# Substitutions in a nanobody modelled against ferredoxin

The target is ferredoxin from Paenibacillus mucilaginosus.

Target sequence: MITLKGRQGSKTVEPETGFTIVDMALKHGVEWGFSCLRGTCSRCRCQVVEGAEHLSAPTDEELDNLGDEEIEEGFRLGCQATVRSAGAVTIVHKPYF

Starting nanobody, numbered sequentially along the chain: QVQLVESGGGLVQAGDSLRLSCAASGRTSSIRALGWFRQAPGKERERVASILTRSGPTDYADSVKGRFTISRDNAKRTLYLQMNTLKPEDTAVYYCAAAFRLEDPYWGQGTQVTVSS

Modelled complex:
């Protein structure tokens, strides 16, 4: 029920509670950028277009690096955002670069 | 509108250092990330280093870690790339880039760096 839209293709997969978006992308072969996994490099930046209520709350790292305006527009760091419940979710990889 | 102008490229020998500069003008307060990219003949453009403007974290390509340092001077609105221990493999056109929340990045014209053995 989670649709991951990467740079080179998308897949719809079953949600796995406790997995980050990057974890889900790697497990299912969706190309997704990342480097640090600590929320500092922003290669994993993505936009949640559907189902934000099924993801964890933004972390301090996400607020510091993206800011309130981006968070309000659905932007997250895929290494920080974790699946917390089952449901329809659509996430698009949106790196700065 | 943001304008980016690179400088500091040139011809050097392996082991030398160079410092690239990128002067930014225009609506620079909207920039969310700054970076250096490079493109060698026959290759795709690759990220070299980047910095997030809000909180300052940096990110480097594995091939340059420990040799290159990205930094900026906000008062001068200038981005820098300090390149130490240069190798012939670093030969490329180097581009400054500025990224925004929703728009495509702006790119400079590029500066040539050539490292002879």
């Amino acid at each position: 029920m989670i649709t991951l839209k990467g740079r080179q293709g998308s897949k719809t997969v079953e949600p796995e509670t406790g997995f980050t978006i990057v974890d889900m992308a790697l497990k299912h072969g969706v190309e997704w950028g990342f480097s640090c996994l600590r929320g500092t490099c922003s290669r994993c930046r993505c936009q949640v277009v559907e189902g934000a209520e099924h993801l964890s709350a933004p972390t301090d790292e996400e607020l510091d690096n993206l800011g309130d305006e981006e968070i309000e527009e659905g932007f997250r760091l895929g290494c920080q955002a974790t699946v917390r419940s089952a449901g329809a979710v659509t996430i698009v990889h949106k790196p700065y670069f | 509108q943001v304008q980016l102008v690179e400088s500091g490229g040139g011809l050097v020998q392996a082991g030398d250092s160079l410092r690239l500069s990128c002067a930014a003008s225009g609506r620079t307060s909207s920039i969310r990330a700054l970076g250096w990219f490079r493109q060698a003949p026959g290759k795709e453009r690759e990220r070299v280093a980047s910095i997030l403007t809000r909180s300052g974290p940096t990110d480097y390509a594995d091939s340059v870690k420990g040799r290159f340092t990205i930094s900026r001077d906000n008062a001068k609105r200038t981005l820098y790339l300090q390149m130490n221990t240069l190798k012939p493999e670093d030969t490329a056109v180097y581009y400054c880039a500025a990224a925004f929340r929703l728009e495509d990045p702006y790119w400079g014209q590029g500066t040539q760096v050539t490292v002879s053995s």

All structures here are computed, and every binding outcome is a prediction drawn from a modelled interface, not a measurement.

## Around target E69, N65 and F75

Does R32E compromise predicted binding relative to the starting design?

Prediction: Yes, it does. Binder R32, in CDR1, forms salt bridges with target E69 and E70 and rests against target Y96. Glutamate keeps the Y96 contact but brings a negative charge close to E70, and binder R54 loses its hydrogen bond to the target D64 backbone. Charge repulsion is a likely cause, and the starting design remains the current lead.

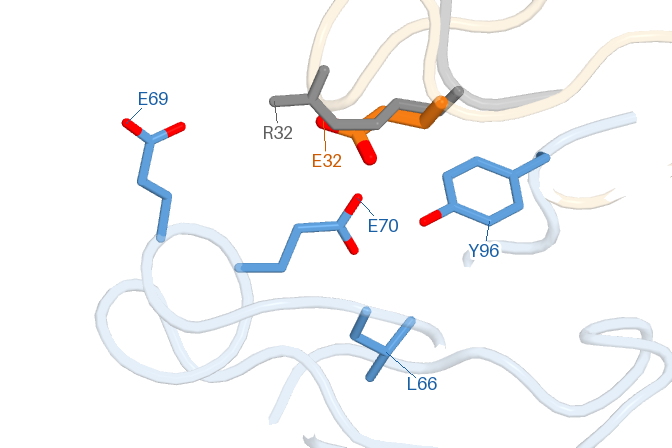
R32E near target E69, E70 and Y96, with the old side chain gray, the new one orange and target residues blue. These views use one predicted model apiece and draw its polar contacts as dashes; the text goes by what most predictions agree on, which may be fewer bonds.

Does P57N strengthen the binder's modelled hold on the target?

Prediction: Yes, it strengthens binding. Binder P57, in CDR2, lies against target T40. Asparagine preserves that contact and adds a hydrogen bond to target N65, which proline's side chain cannot make. Binder S55 also settles against N65. The closer polar fit probably explains the gain, and this mutant becomes the current lead.

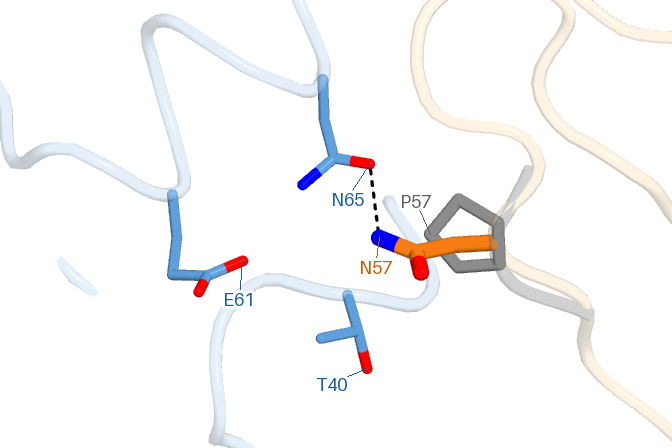
P57N with target T40, E61 and N65.

Does predicted binding survive L102Y intact?

Prediction: Yes, intact. Binder L102, in CDR3, touches target F75. Tyrosine does too, while also contacting and hydrogen-bonding to target E73, but binder R101 loses its packing against target E69. The changes may offset each other, and L102 stays.

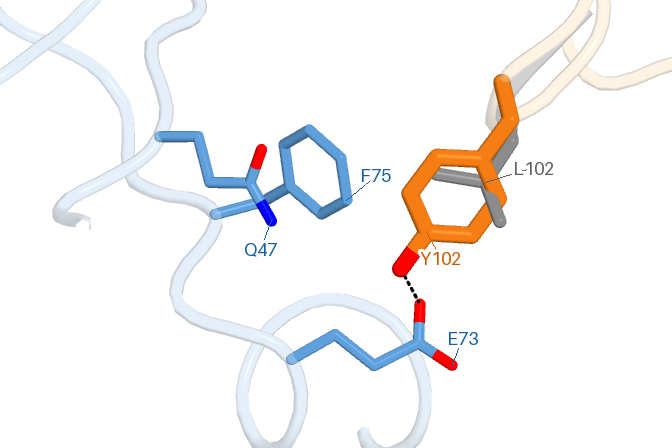
L102Y with target Q47, E73 and F75.

How would binding shift if the binder took on S55Y?

Prediction: It would likely weaken sharply. Binder S55, in CDR2, fits against target D64 and N65 and hydrogen-bonds to N65. The tyrosine mutant cannot be placed on the target with confidence, so its contacts are unknown. A large ring may not fit where serine does, and S55 is kept.

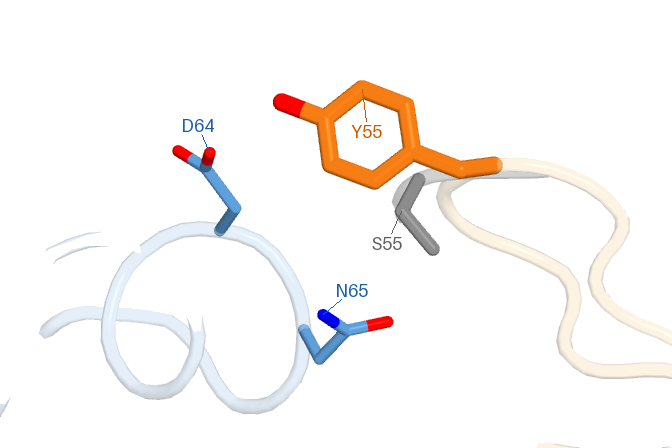
S55Y with target D64 and N65.

Does R32P compromise predicted binding relative to the current lead?

Prediction: No, it matches it. In this lead, binder R32 pairs with target E69 and touches target Y96. Proline retains only the Y96 contact. The salt bridge therefore looks dispensable, which suggests that R32E suffers more from adding an acid than from removing a base. The lead keeps R32.

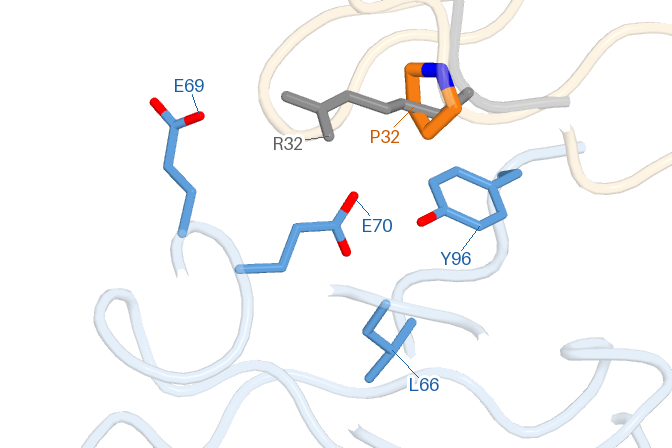
R32P with target E69, E70 and Y96.

## Around target R43, Y96 and the acidic helix

Does D59E strengthen the binder's modelled grip?

Prediction: No, binding stays roughly where it is. Binder D59, in CDR2, hydrogen-bonds to target S35, touches C41 and forms a salt bridge with R43. The longer glutamate does all this and also lies against R43, while binder R47 gains contact with target F97. Either acid seems to suit this basic spot, and D59 stays.

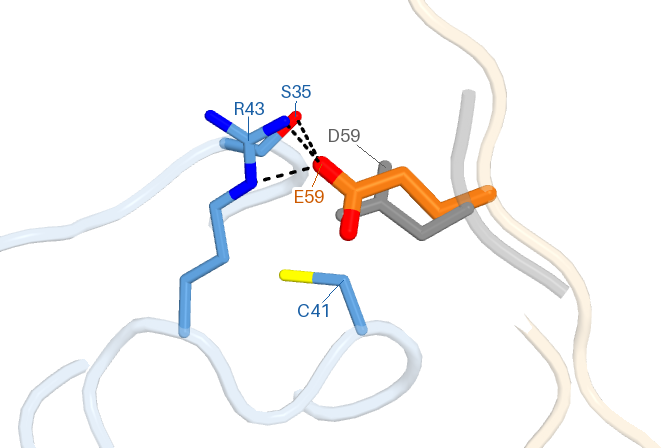
D59E with target S35, C41 and R43.

Does predicted binding survive R32L intact?

Prediction: No, it weakens. Leucine at binder position 32 gives up the salt bridge to target E69, keeps the Y96 contact and presses against target E70. Since proline loses the same bridge harmlessly, the cost may come from crowding a charged carboxylate with a greasy side chain. The substitution is dropped.

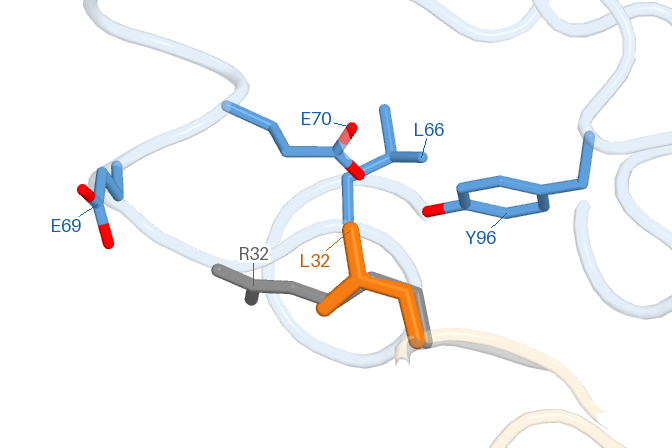
R32L with target E69, E70 and Y96.

How would binding shift with L52N?

Prediction: It would probably strengthen. Binder L52, in CDR2, nestles against target S42, N65 and Y96. Asparagine keeps only N65 as a partner but hydrogen-bonds to its backbone. Satisfying a polar backbone group appears to be worth more here than leucine's broader packing. This mutant, carrying N52 and N57, is now the current lead.

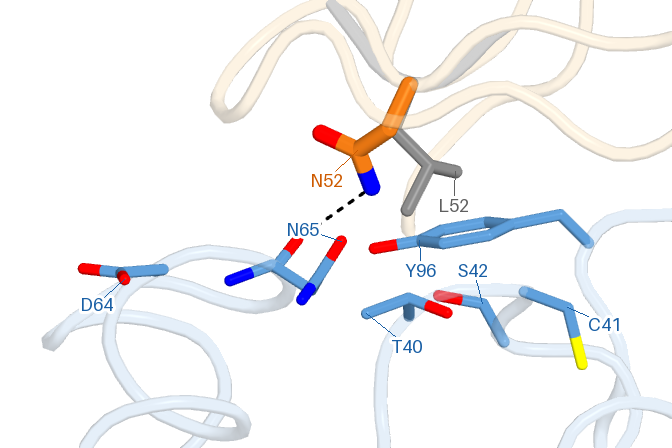
L52N with target S42, N65 and Y96 among the surrounding residues.

Does R101M compromise predicted binding relative to the current lead?

Prediction: No, it is an improvement. Binder R101, in CDR3, lies along target E69, E70 and E73, forms salt bridges with E69 and E73, and hydrogen-bonds through its own backbone to target R45. Methionine loses the salt bridges, preserves the backbone bond and the packing, and reaches target F75.

Exposed salt bridges often yield little because water competes for the charges, so a flexible nonpolar chain meeting an aromatic ring may be the better trade. M101 joins the current lead.

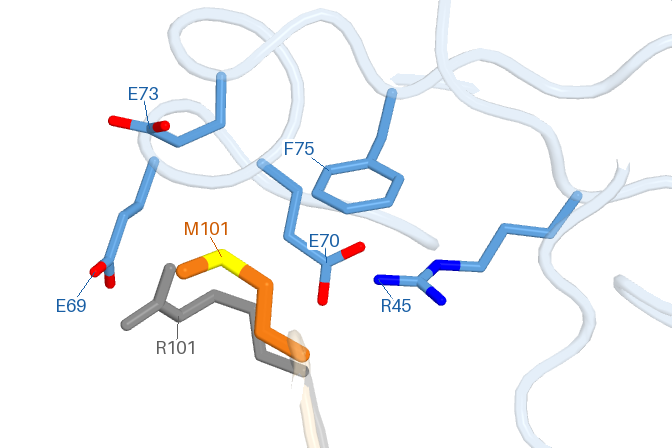
R101M with target R45, E69, E70, E73 and F75.

Does N52D strengthen the binder's modelled hold?

Prediction: No, binding gets weaker. Binder N52 touches target N65 and hydrogen-bonds to its backbone, whereas aspartate bonds to target S42 instead. Nearby, binder R54 loses its bond to the target L63 backbone and shifts its packing from D64 to N65. Binder N57 gains contact with target C41, and binder R47 stops packing against target R43.

Aspartate has nearly the same shape as asparagine but lacks its side-chain hydrogen-bond donor, which may be what the N65 backbone needs. N52 is retained.

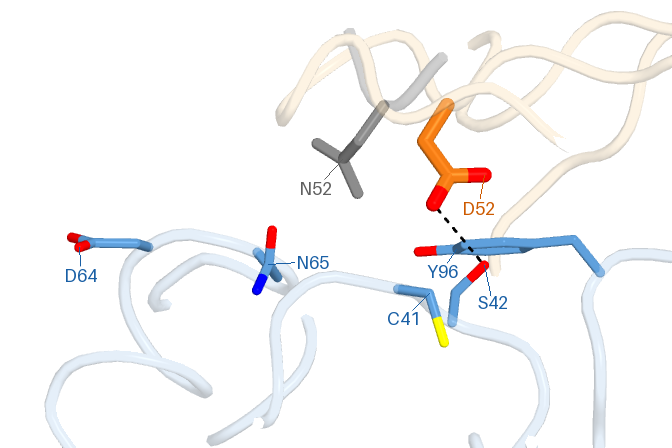
N52D with target S42, D64 and N65 among the surrounding residues.

## Around target F97

Does predicted binding survive A97W intact?

Prediction: No, it weakens greatly. Binder A97, at the base of CDR3, contacts the target's last residue, F97. Tryptophan still touches that ring, but binder A33 and A99 no longer do, and binder R47 loses its packing against target R43. The small alanines seem to leave a hollow for the target's ring, which tryptophan obstructs. A97 stays.

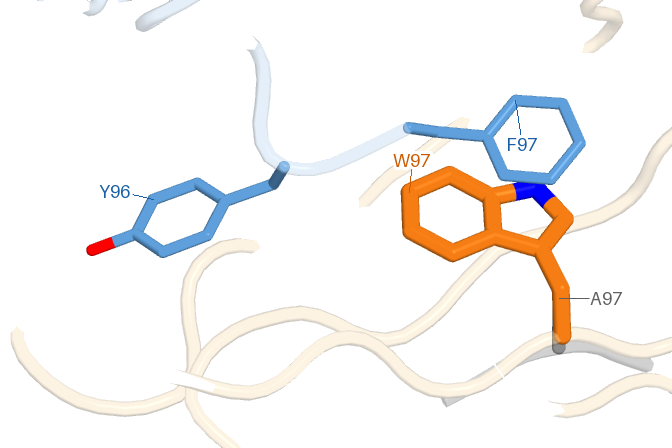
A97W with target Y96 and F97.

How would binding shift if the binder took on L34I?

Prediction: It would probably not shift. Binder L34, in CDR1, only grazes target F97, and the same is true of isoleucine. A swap between similar side chains at the margin of the interface gives the target little to respond to, and L34 remains.

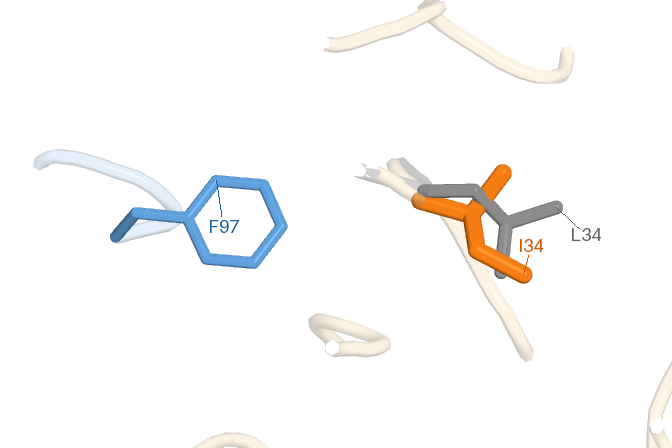
L34I with target F97.

## Along target L63 to F75 and beside Y96

Does R54F compromise predicted binding relative to the current lead?

Prediction: Yes, it does. Binder R54, in CDR2, hydrogen-bonds to the backbone of target L63 and D64 and lies against D64 and G67. Phenylalanine makes no such bonds and rests on target L66 and G67. A rigid ring may be a poor match for this stretch of exposed backbone, and the lead keeps R54.

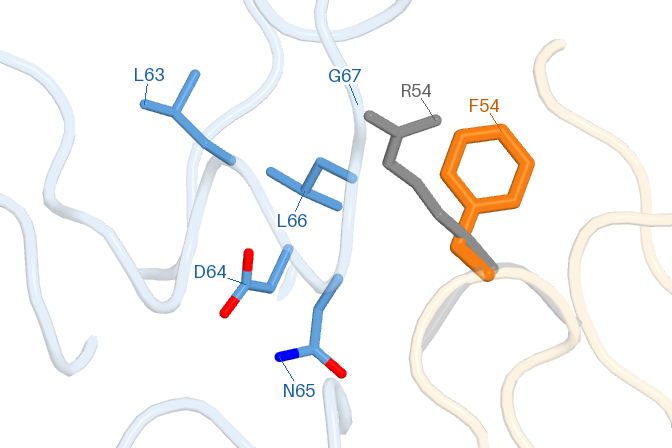
R54F with target L63 through G67.

Does L102Y strengthen the modelled hold now that the lead carries N52 and M101?

Prediction: No, binding again stays about level. Binder L102 touches target F75, and tyrosine once more adds packing and a hydrogen bond with target E73. This time no neighbouring contact is lost, so an offsetting loss cannot be the whole explanation for the earlier tie. The exposed bond may simply be worth little, and L102 stays.

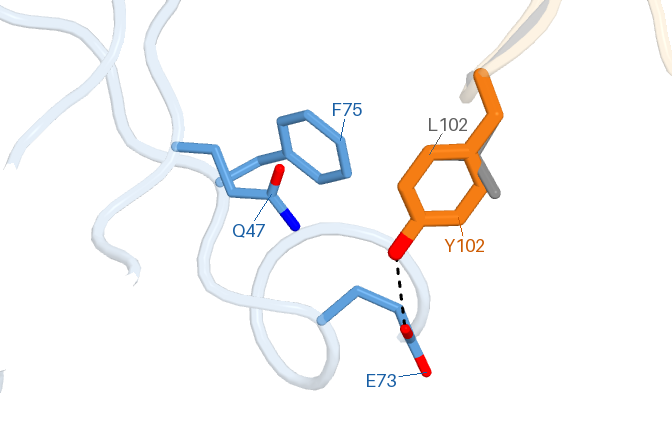
L102Y with target Q47, E73 and F75.

Does predicted binding survive F100Y intact?

Prediction: Yes, intact. Binder F100, in CDR3, makes only glancing contact with target R45 and Y96, and tyrosine merely brushes Y96. The added hydroxyl finds no partner on the target, which fits the unchanged outcome. F100 is kept.

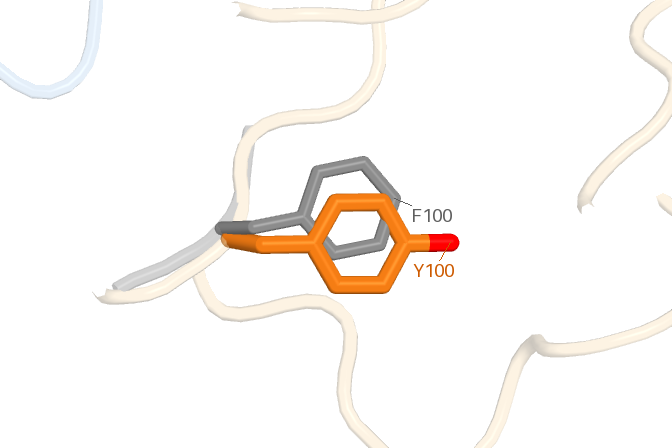
F100Y, with no target residue close enough to be drawn.

How would binding shift with R54L?

Prediction: It would probably not shift. Leucine at binder position 54 gives up arginine's hydrogen bonds to the target L63 and D64 backbone and only skims L63 through G67. Those bonds thus appear dispensable, so their loss alone does not explain R54F. The ring's bulk or placement is the likelier problem there. R54 stays in the lead.

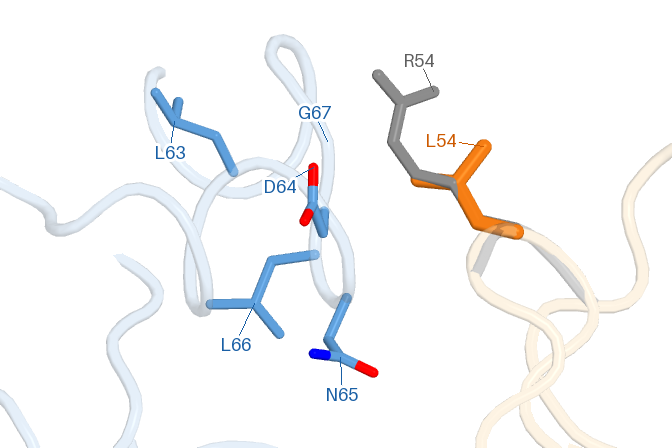
R54L with target L63 through G67.

Does R32S compromise predicted binding relative to the current lead?

Prediction: No, it matches it. Binder R32 here forms salt bridges with target E69 and E70. Serine replaces them with a hydrogen bond to E70 and keeps the contact with target Y96, while binder R54 loses its bond to the target D64 backbone. A small polar residue seems as acceptable as arginine beside these acids, and the lead is unchanged.

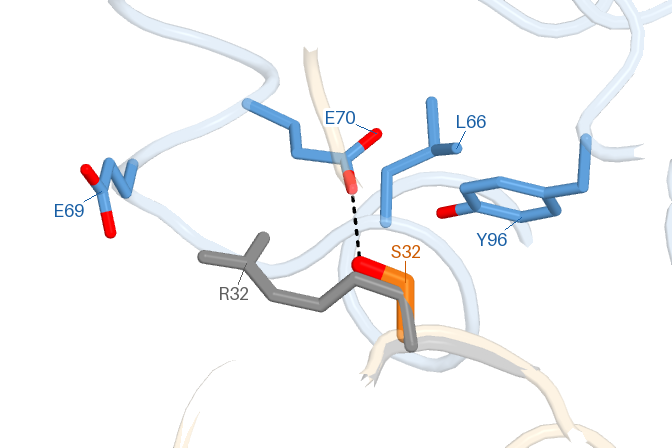
R32S with target E69, E70 and Y96.

## The whole interface

The best design carries L52N, P57N and R101M. It is predicted to bind far better than the starting nanobody, with moderate confidence in the modelled interface.

Final sequence: QVQLVESGGGLVQAGDSLRLSCAASGRTSSIRALGWFRQAPGKERERVASINTRSGNTDYADSVKGRFTISRDNAKRTLYLQMNTLKPEDTAVYYCAAAFMLEDPYWGQGTQVTVSS

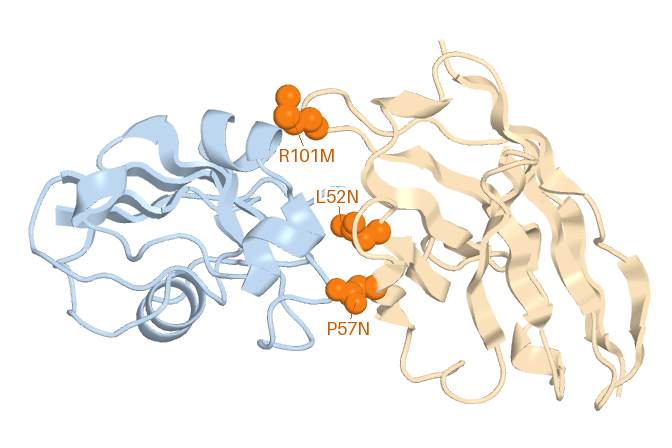
The final complex, with the target pale blue, the binder pale orange and the side chains that differ from the start as orange spheres.

The predictions favor leaving room for the target's aromatic tail, Y96 and F97. Binder A33, F37, S50, A97, A99 and P105 surround F97, and binder position 97 does far better with alanine than with tryptophan.

Around target N65, they favor compact, neutral hydrogen-bonding side chains: asparagine at binder positions 52 and 57 and serine at 55. Leucine or aspartate at 52 and especially tyrosine at 55 fare worse. Binder position 54 accepts arginine or leucine but is poorer with phenylalanine, and either acid serves at 59, opposite target R43.

Along the target's acidic helix, the predictions do not demand positive charge. They favor methionine at binder position 101, reaching target F75, with leucine or tyrosine beside it at 102. At binder position 32, they allow arginine, serine or proline, and advise against placing glutamate or leucine next to target E70.